The surface this binder covers on FabG, a bacterial 3-oxoacyl-(acyl-carrier-protein) reductase, centres on an exposed β-strand with helices on either side. The strand offers backbone hydrogen bonds, the helices offer small, mostly hydrophobic side chains, and polar and charged residues line the rim.

The target sequence: MNNAGVTRDNFILRMKEEDWDRVLGVNLKGAFNCTKSAARVMIKNRSGRIINISSVVALIGNSSQANYCAAKAGLIGLTRAMAKELGPRNITINAVAPGFITTEMTLGLPEELKKEMLSQIPLKKFGAPDEVAELVAFLASDAARYISGQTIAVDGGMSCS

The starting binder, 63 residues long: MSKLKEVSDEQLKEIAKSVAKIYEKNPGKSSALQYKYKGSPVFILFPGENPEEQLEELEKELN

This is the structural model for those sequences.
Amino acid sequence: MNNAGVTRDNFILRMKEEDWDRVLGVNLKGAFNCTKSAARVMIKNRSGRIINISSVVALIGNSSQANYCAAKAGLIGLTRAMAKELGPRNITINAVAPGFITTEMTLGLPEELKKEMLSQIPLKKFGAPDEVAELVAFLASDAARYISGQTIAVDGGMSCS
Amino acid sequence: MSKLKEVSDEQLKEIAKSVAKIYEKNPGKSSALQYKYKGSPVFILFPGENPEEQLEELEKELN
């Protein structure tokens, strides 16, 4: 799984409060602070778009990542809250949740592991970086002016089950 | 605001493509991409290991 942000994975009984606080502080509080700063500019400009880069695990969870999944799920709530609050100022806020994306690292994985990953994807292939980029560019464009508060997976159907 | 650079349609797509490259080369590293597109501010946010640094860079760009 391509992760954005910081992870401190552990079995729940061994997960320290320090690691919980760190992961939420970086991944959720960090997004809050950046959103607050961006909003200041956008309110003055009476327009703007925020696109948060999340992960499919915000939608489906992942074992040993209770802190990370909680932070990423919290980002969904933050996106929705800010979309409602800033919408009257002509500002949209959305999140993109990529699934398994082809990179040099994923291409180098053992074939057995790649086969297992592909079994979780209805389209039976990894996504391409360009496919994520097209959605991001669309959400930034005027064509997406009526789309706000959404978290949109780019995951080959992985999260819809 | 004074530091946000206007970008074309083609430049916006190139910036968006860097999203996946940032993932590939620097997993877990923070990045905030910010531009103007047709006069409107656009922020693409990746939370990372140094949220305070990410925020400071963003605020420098805005001021």
């Amino acid at each position: 799984m391509n992760n954005a942000g910081v992870t401190r994975d552990n079995f729940i009984l061994r997960m320290k409060e320090e690691d919980w606080d760190r992961v939420l502080g970086v991944n959720l509080k960090g997004a809050f602070n950046c959103t607050k700063s961006a909003a200041r500019v956008m309110i003055k400009n009476r327009s703007g778009r925020i696109i948060n880069i999340s992960s499919v695990v915000a939608l489906i969870g992942n074992s040993s990542q209770a802190n990370y999944c909680a932070a990423k799920a919290g980002l969904i709530g933050l996106t929705r809250a800010m979309a409602k609050e800033l919408g009257p100022r002509n500002i949209t806020i959305n999140a993109v949740a990529p699934g398994f994306i082809t990179t040099e690292m994923t291409l180098g994985l053992p074939e057995e592991l790649k086969k297992e990953m592909l079994s979780q994807i209805p389209l039976k292939k990894f996504g391409a970086p360009d496919e994520v980029a097209e959605l991001v560019a669309f959400l930034a464009s005027d064509a997406a002016r009526y789309i706000s508060g959404q978290t949109i997976a780019v995951d080959g159907g992985m999260s819809c089950s | 605001m004074s530091k946000l650079k206007e970008v074309s349609d083609e430049q916006l797509k190139e910036i968006a493509k860097s999203v996946a490259k940032i993932y590939e080369k620097n997993p877990g590293k923070s990045s905030a991409l910010q531009y103007k597109y047709k006069g409107s501010p656009v922020f693409i946010l990746f939370p990372g290991e140094n949220p305070e640094e990410q925020l400071e860079e963003l605020e420098k760009e805005l001021n």

The binder's second strand pairs with the target at Arg49, Ile51 and Ile53, while its first helix lies over the target's Pro129 and Ala133. All structures here are computed, and each outcome comes from comparing predicted interfaces, with nothing measured. Every step applies one or more swaps to the running best, which at first is the starting binder.

The first step, A20F+E24M+Y37F, is predicted to weaken binding. Beforehand, the binder's Ala20 rests on target Pro129, Glu24 grazes target Thr103, and Tyr37 meets target Ser141. The variant cannot be placed with confidence, so there are no new contacts to show which swap is responsible.

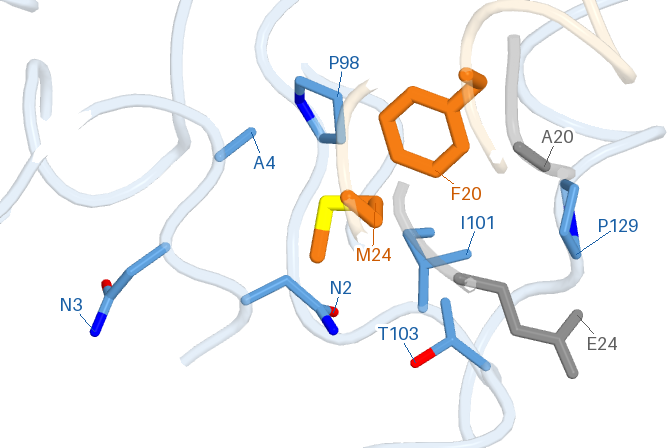
A20F and E24M near target Pro98, Ile101, Thr103 and Pro129, with old side chains gray, new ones orange and target residues blue. Throughout, dashed lines are the polar contacts of just the one model drawn; a bond that most other predictions lack is treated as absent in the text.

With S40P, predicted affinity falls. The binder's Ser40, in the second strand, hydrogen-bonds to target Ser47. The variant has no reliable placement, but proline lacks both a hydroxyl and a backbone NH, and its ring may distort the strand.

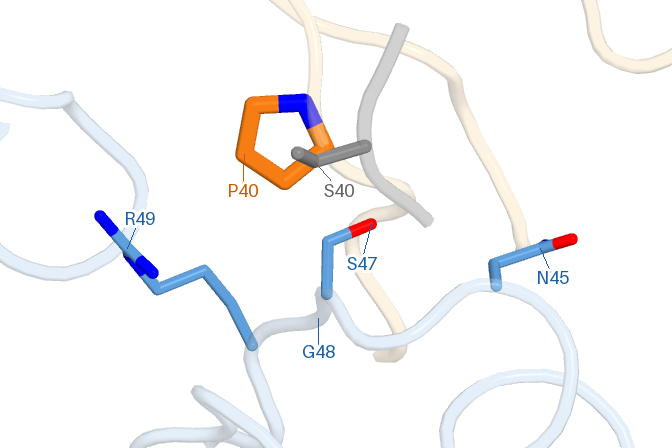
S40P beside target Asn45, Ser47 and Arg49.

P41W scores below the running best. The binder's Pro41 nestles against target Val41, Met42 and Asn45 while its backbone pairs with target Arg49. Tryptophan may be too large for that niche, though the modelled complex is too uncertain to confirm it.

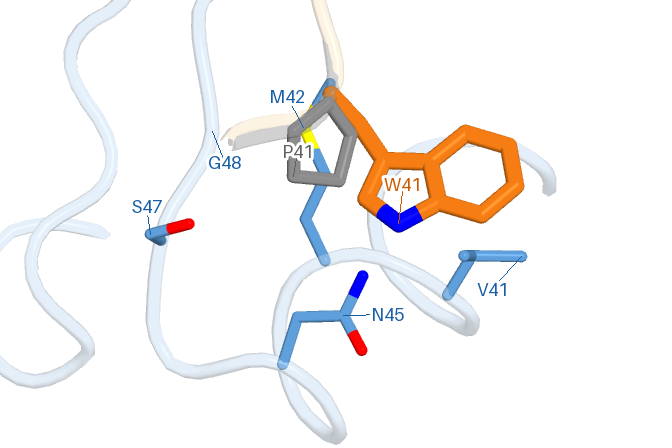
P41W with target Val41, Met42 and Asn45.

E24M+K38E+S40K+L45I is predicted to strengthen binding and becomes the running best. In the binder's first helix, Met24 reaches target Met105. Lys40 gives up the bond to target Ser47 for a salt bridge with target Asp142 and a hydrogen bond to the backbone of target Ala140. Glu38, in the preceding loop, bonds to the backbone of Asp142, which the old lysine only brushed. Both also sit near like charges on the target, Lys40 by Arg49 and Glu38 by Asp142.

The binder's Ile45 keeps the strand pairing and adds target Ala31 and Thr35 to the leucine's contacts with Cys34 and Ile50. The whole binder shifts too, bringing its Leu12 and Lys13 against target Ala137, so no single swap can take the credit.

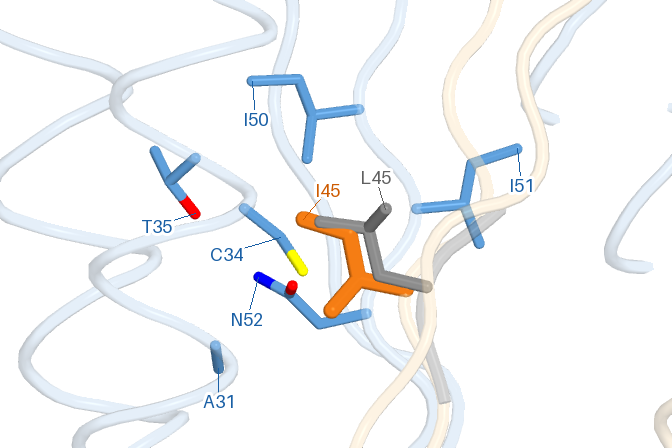
L45I among target Ala31, Cys34, Thr35 and Ile50.

For A20F alone, predicted binding is weaker. The binder's Ala20 touches target Pro129 and Val132, and phenylalanine extends to Pro98 and Ile101 as well. But the binder's Tyr23 loses its contact with target Pro98 and its hydrogen bond to the backbone of Gly99. The new ring may be displacing a useful neighbour.

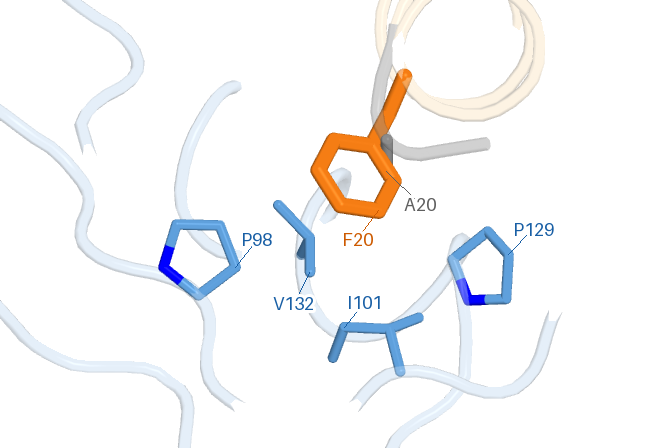
A20F with target Pro98, Ile101, Pro129 and Val132.

Predicted affinity also falls with Y23F+P41I+V42I. Without a hydroxyl, the binder's Phe23 cannot make tyrosine's hydrogen bonds to the target backbone at Pro98 and Gly99. In the second strand, Ile41 loses touch with target Val41, while Ile42 simply repeats valine's contacts. Either loss could explain the result.

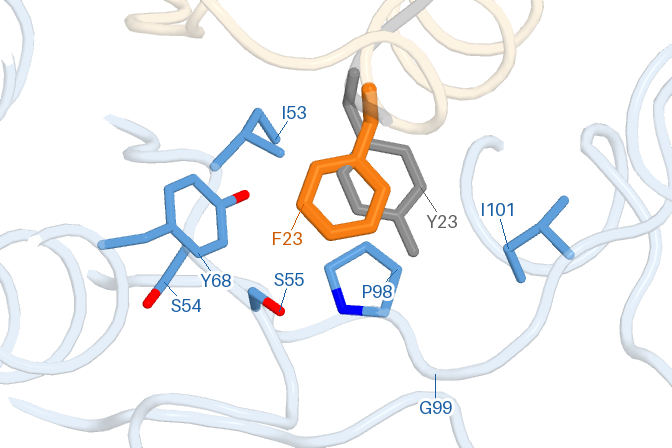
Y23F near target Ile53, Ser54, Pro98 and Gly99.

A20V+E38R+F46M scores below the running best. The binder's Val20 adds a contact with target Ile101, and Met46 meets target Ile53 as phenylalanine did. Arg38 might seem a natural partner for target Asp142, yet it makes no lasting contact, and glutamate's backbone hydrogen bond is gone. That is a plausible cost, though it is not tested alone.

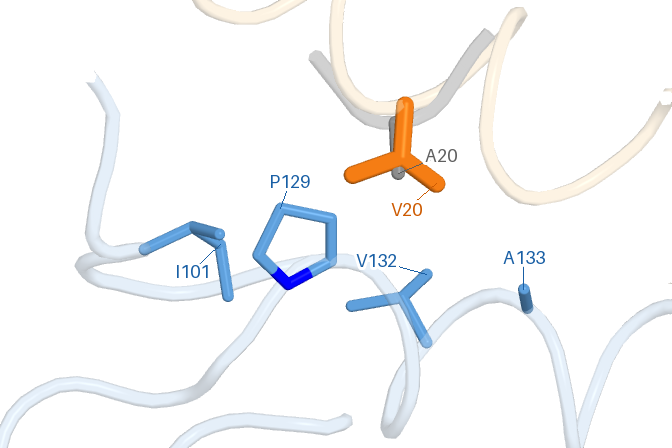
A20V with target Ile101, Pro129 and Val132.

With Y37F by itself, predicted affinity rises, and the swap is kept. Both rings, on the binder's first strand, lie against target Ala140 and Ser141, so the contacts do not explain the gain. Tyrosine's hydroxyl has no evident partner on the target, and removing it may avoid the cost of burying a polar group. This swap was also in the first step, a reminder that a group's outcome need not apply to each member.

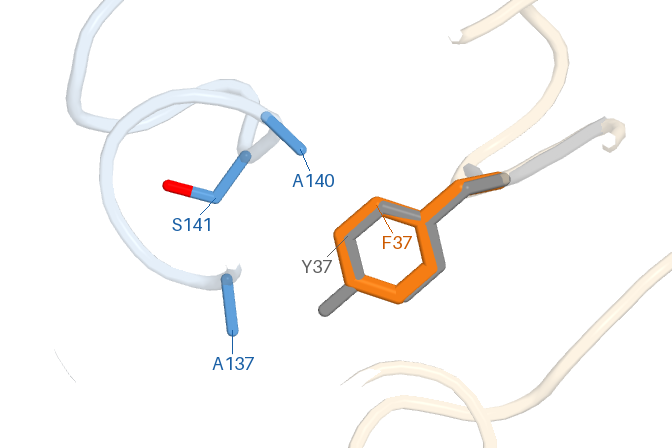
Y37F beside target Ala137, Ala140 and Ser141.

L12Y+K21R+E38A is predicted to weaken binding sharply. In the running best, Leu12 touches target Ala137, Lys21 touches target Pro129, and Glu38 bonds to the backbone of target Asp142. Alanine cannot make that side-chain bond and tyrosine may crowd the helix contact, but the variant's position is too uncertain to tell.

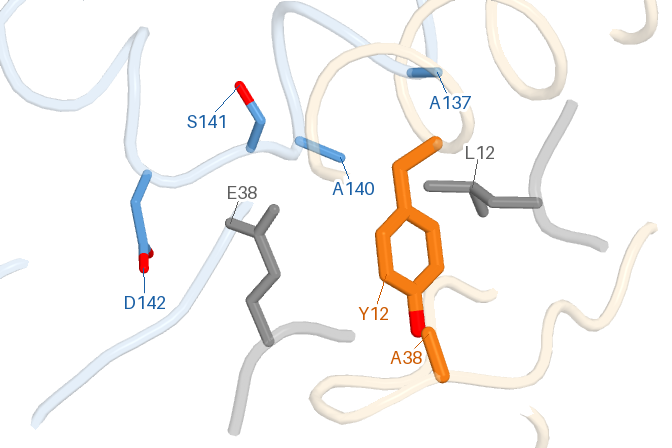
E38A and L12Y, laid onto the earlier design's pose, near target Ala137, Ser141 and Asp142.

S30A+S31E+P47D scores above the running best and replaces it. At the end of the binder's second strand, Pro47 made only glancing contact. Asp47 forms a salt bridge with target Lys72 and a hydrogen bond with target Asn27, a good chemical match and the likeliest source of the gain. In the first strand, Ala30 loses serine's bond to the Asn27 backbone but stays paired with target Val26. Glu31, like the serine before it, only skims target Cys34.

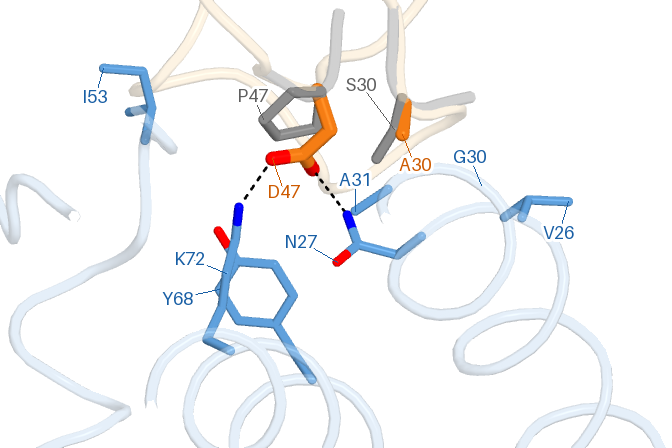
S30A and P47D with target Val26, Asn27, Tyr68 and Lys72.

Predicted binding is stronger with S18F+Y23Q+P51V, and all three swaps carry forward. The binder's Tyr23 had been touching target Pro98 and bonding to Ser55. Gln23 instead hydrogen-bonds to the target backbone at Ile53 and Ser54, and the binder's Asp47 gains a bond to target Tyr68. Binder positions 18 and 51 make no consistent target contact before or after. Set beside the step containing Y23F, this suggests that hydrogen bonding matters more than a ring at position 23.

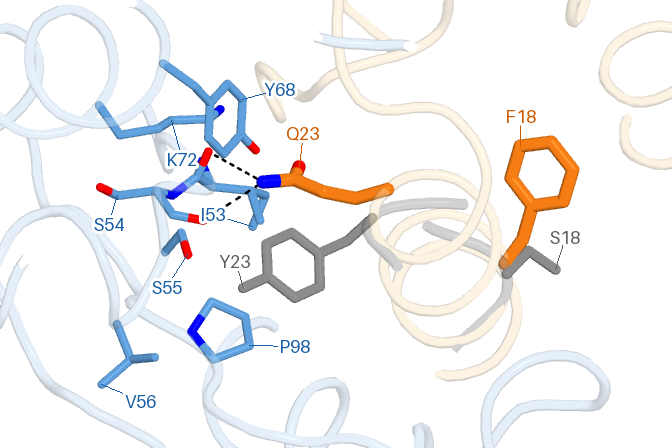
Y23Q and S18F, shown with target Ile53, Ser54, Ser55 and Pro98.

V19A+L55I raises predicted affinity and becomes the running best. The contacts offer no explanation. Binder position 19 only grazes target Ile53 with either side chain, position 55 in the second helix has no regular target partner, and the binder's Ala20 and Phe43 even lose touch with target Pro129 and Val41, respectively.

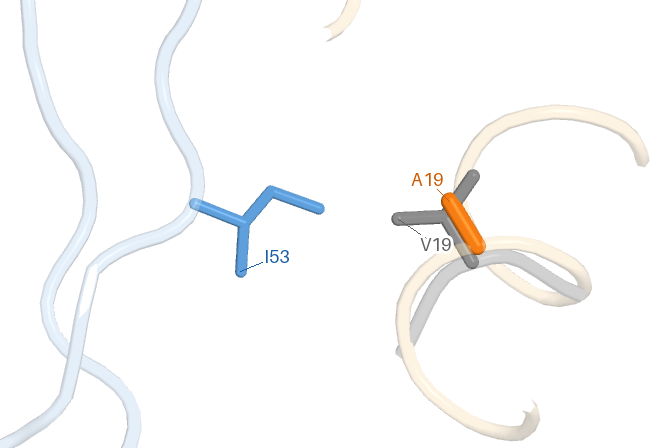
V19A next to target Ile53.

With P27I+G28T+A30I+I45M, predicted affinity falls steeply. The binder's loop loses Pro27's close fit against target Thr7 and Tyr68, along with Gly28's backbone bond to target Asn27. Ile30 no longer pairs with target Val26. Met45 keeps its strand pairing but trades target Ala31 and Ile50 for Asn52. Proline and glycine often set the shape of a turn, so replacing both may have unsettled this whole stretch.

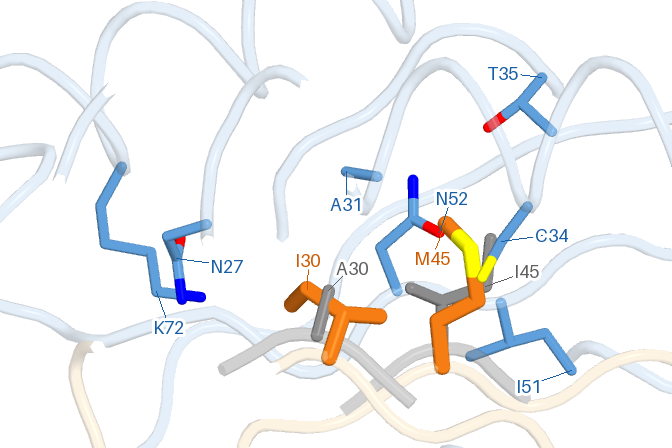
I45M and A30I among target Asn27, Ala31, Cys34 and Asn52.

A16P+A30R+F37Y is predicted to weaken binding. The binder's Pro16 keeps alanine's contacts with target Ala133 and Val136, but proline tends to disrupt a helix. Arg30 bonds to target Asn52 and the Ile53 backbone, yet loses the pairing with Val26 and brings positive charge close to target Lys72. Tyr37 has the same contacts as phenylalanine but reverses an earlier gain. Any of the three could contribute.

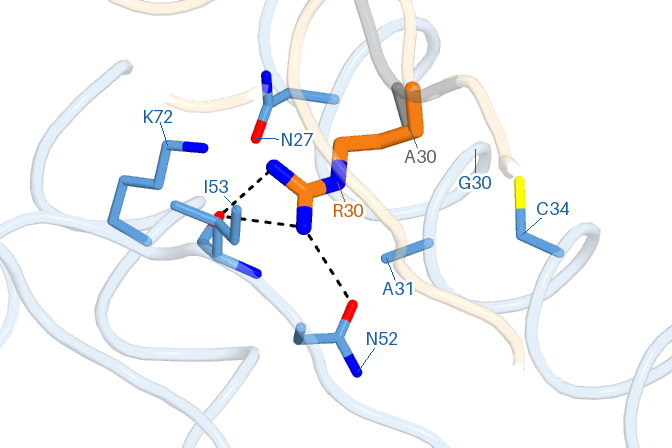
A30R with target Asn27, Asn52, Ile53 and Lys72.

E14K+A20F+K21E leaves predicted affinity about the same, and the running best stays. The binder's Phe20 spreads from target Val132 to Ile53, Pro98, Ile101 and Pro129, while its Met24 and Pro27 lose contacts. Lys14 has no persistent partner, and Glu21 touches target Pro129 as lysine did. Again the ring seems to gain at its neighbours' expense, perhaps more cheaply now that Tyr23 is gone, though the charge swaps cloud the comparison.

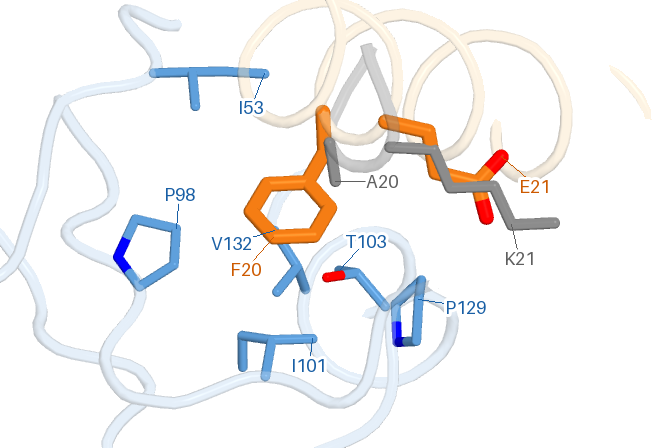
A20F and K21E near target Pro98, Ile101, Pro129 and Val132.

I44Y scores below the running best. The binder's Ile44 sits between target Ile53 and Val136. Tyrosine keeps Val136 but exchanges Ile53 for Ile51, suggesting that a long, polar-tipped ring fits this hydrophobic spot less well than a compact branched chain.

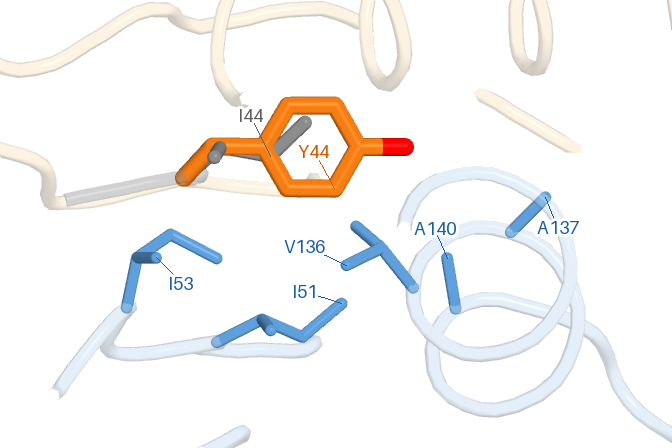
I44Y with target Ile51, Ile53 and Val136.

The best design overall is the one reached with V19A+L55I. It scores far above the start, and its interface is predicted with confidence.

Its sequence: MSKLKEVSDEQLKEIAKFAAKIQMKNPGKAEALQYKFEGKPVFIIFDGENVEEQIEELEKELN

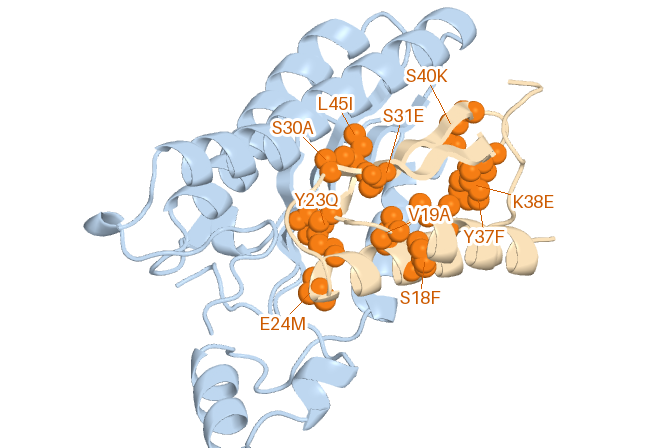
The whole final complex, with the target pale blue, the binder pale orange and side chains that differ from the start as orange spheres.

The predictions favor a binder built around strand pairing with target Arg49, Ile51 and Ile53, carried by binder Pro41, Phe43 and Ile45. Compact, branched hydrophobic side chains suit binder positions 44 and 45, and phenylalanine is preferred to tyrosine at 37. The binder's Pro27, Gly28 and small Ala30 hold a second backbone attachment at target Val26 and Asn27, while alanines at 16 and 20 let its first helix lie close to the target.

Around that core, the favored designs have well-placed polar groups, although these arrived alongside other swaps: binder Asp47 for target Lys72, Asn27 and Tyr68, Gln23 for the target backbone near Ser54, and Glu38 and Lys40 for target Asp142. The predictions argue against proline at binder position 40, large rings at 41 and 44, and combinations that replace Glu38 or disturb the loop leading into position 30. Extra bulk at position 20 adds contacts but brings no predicted gain.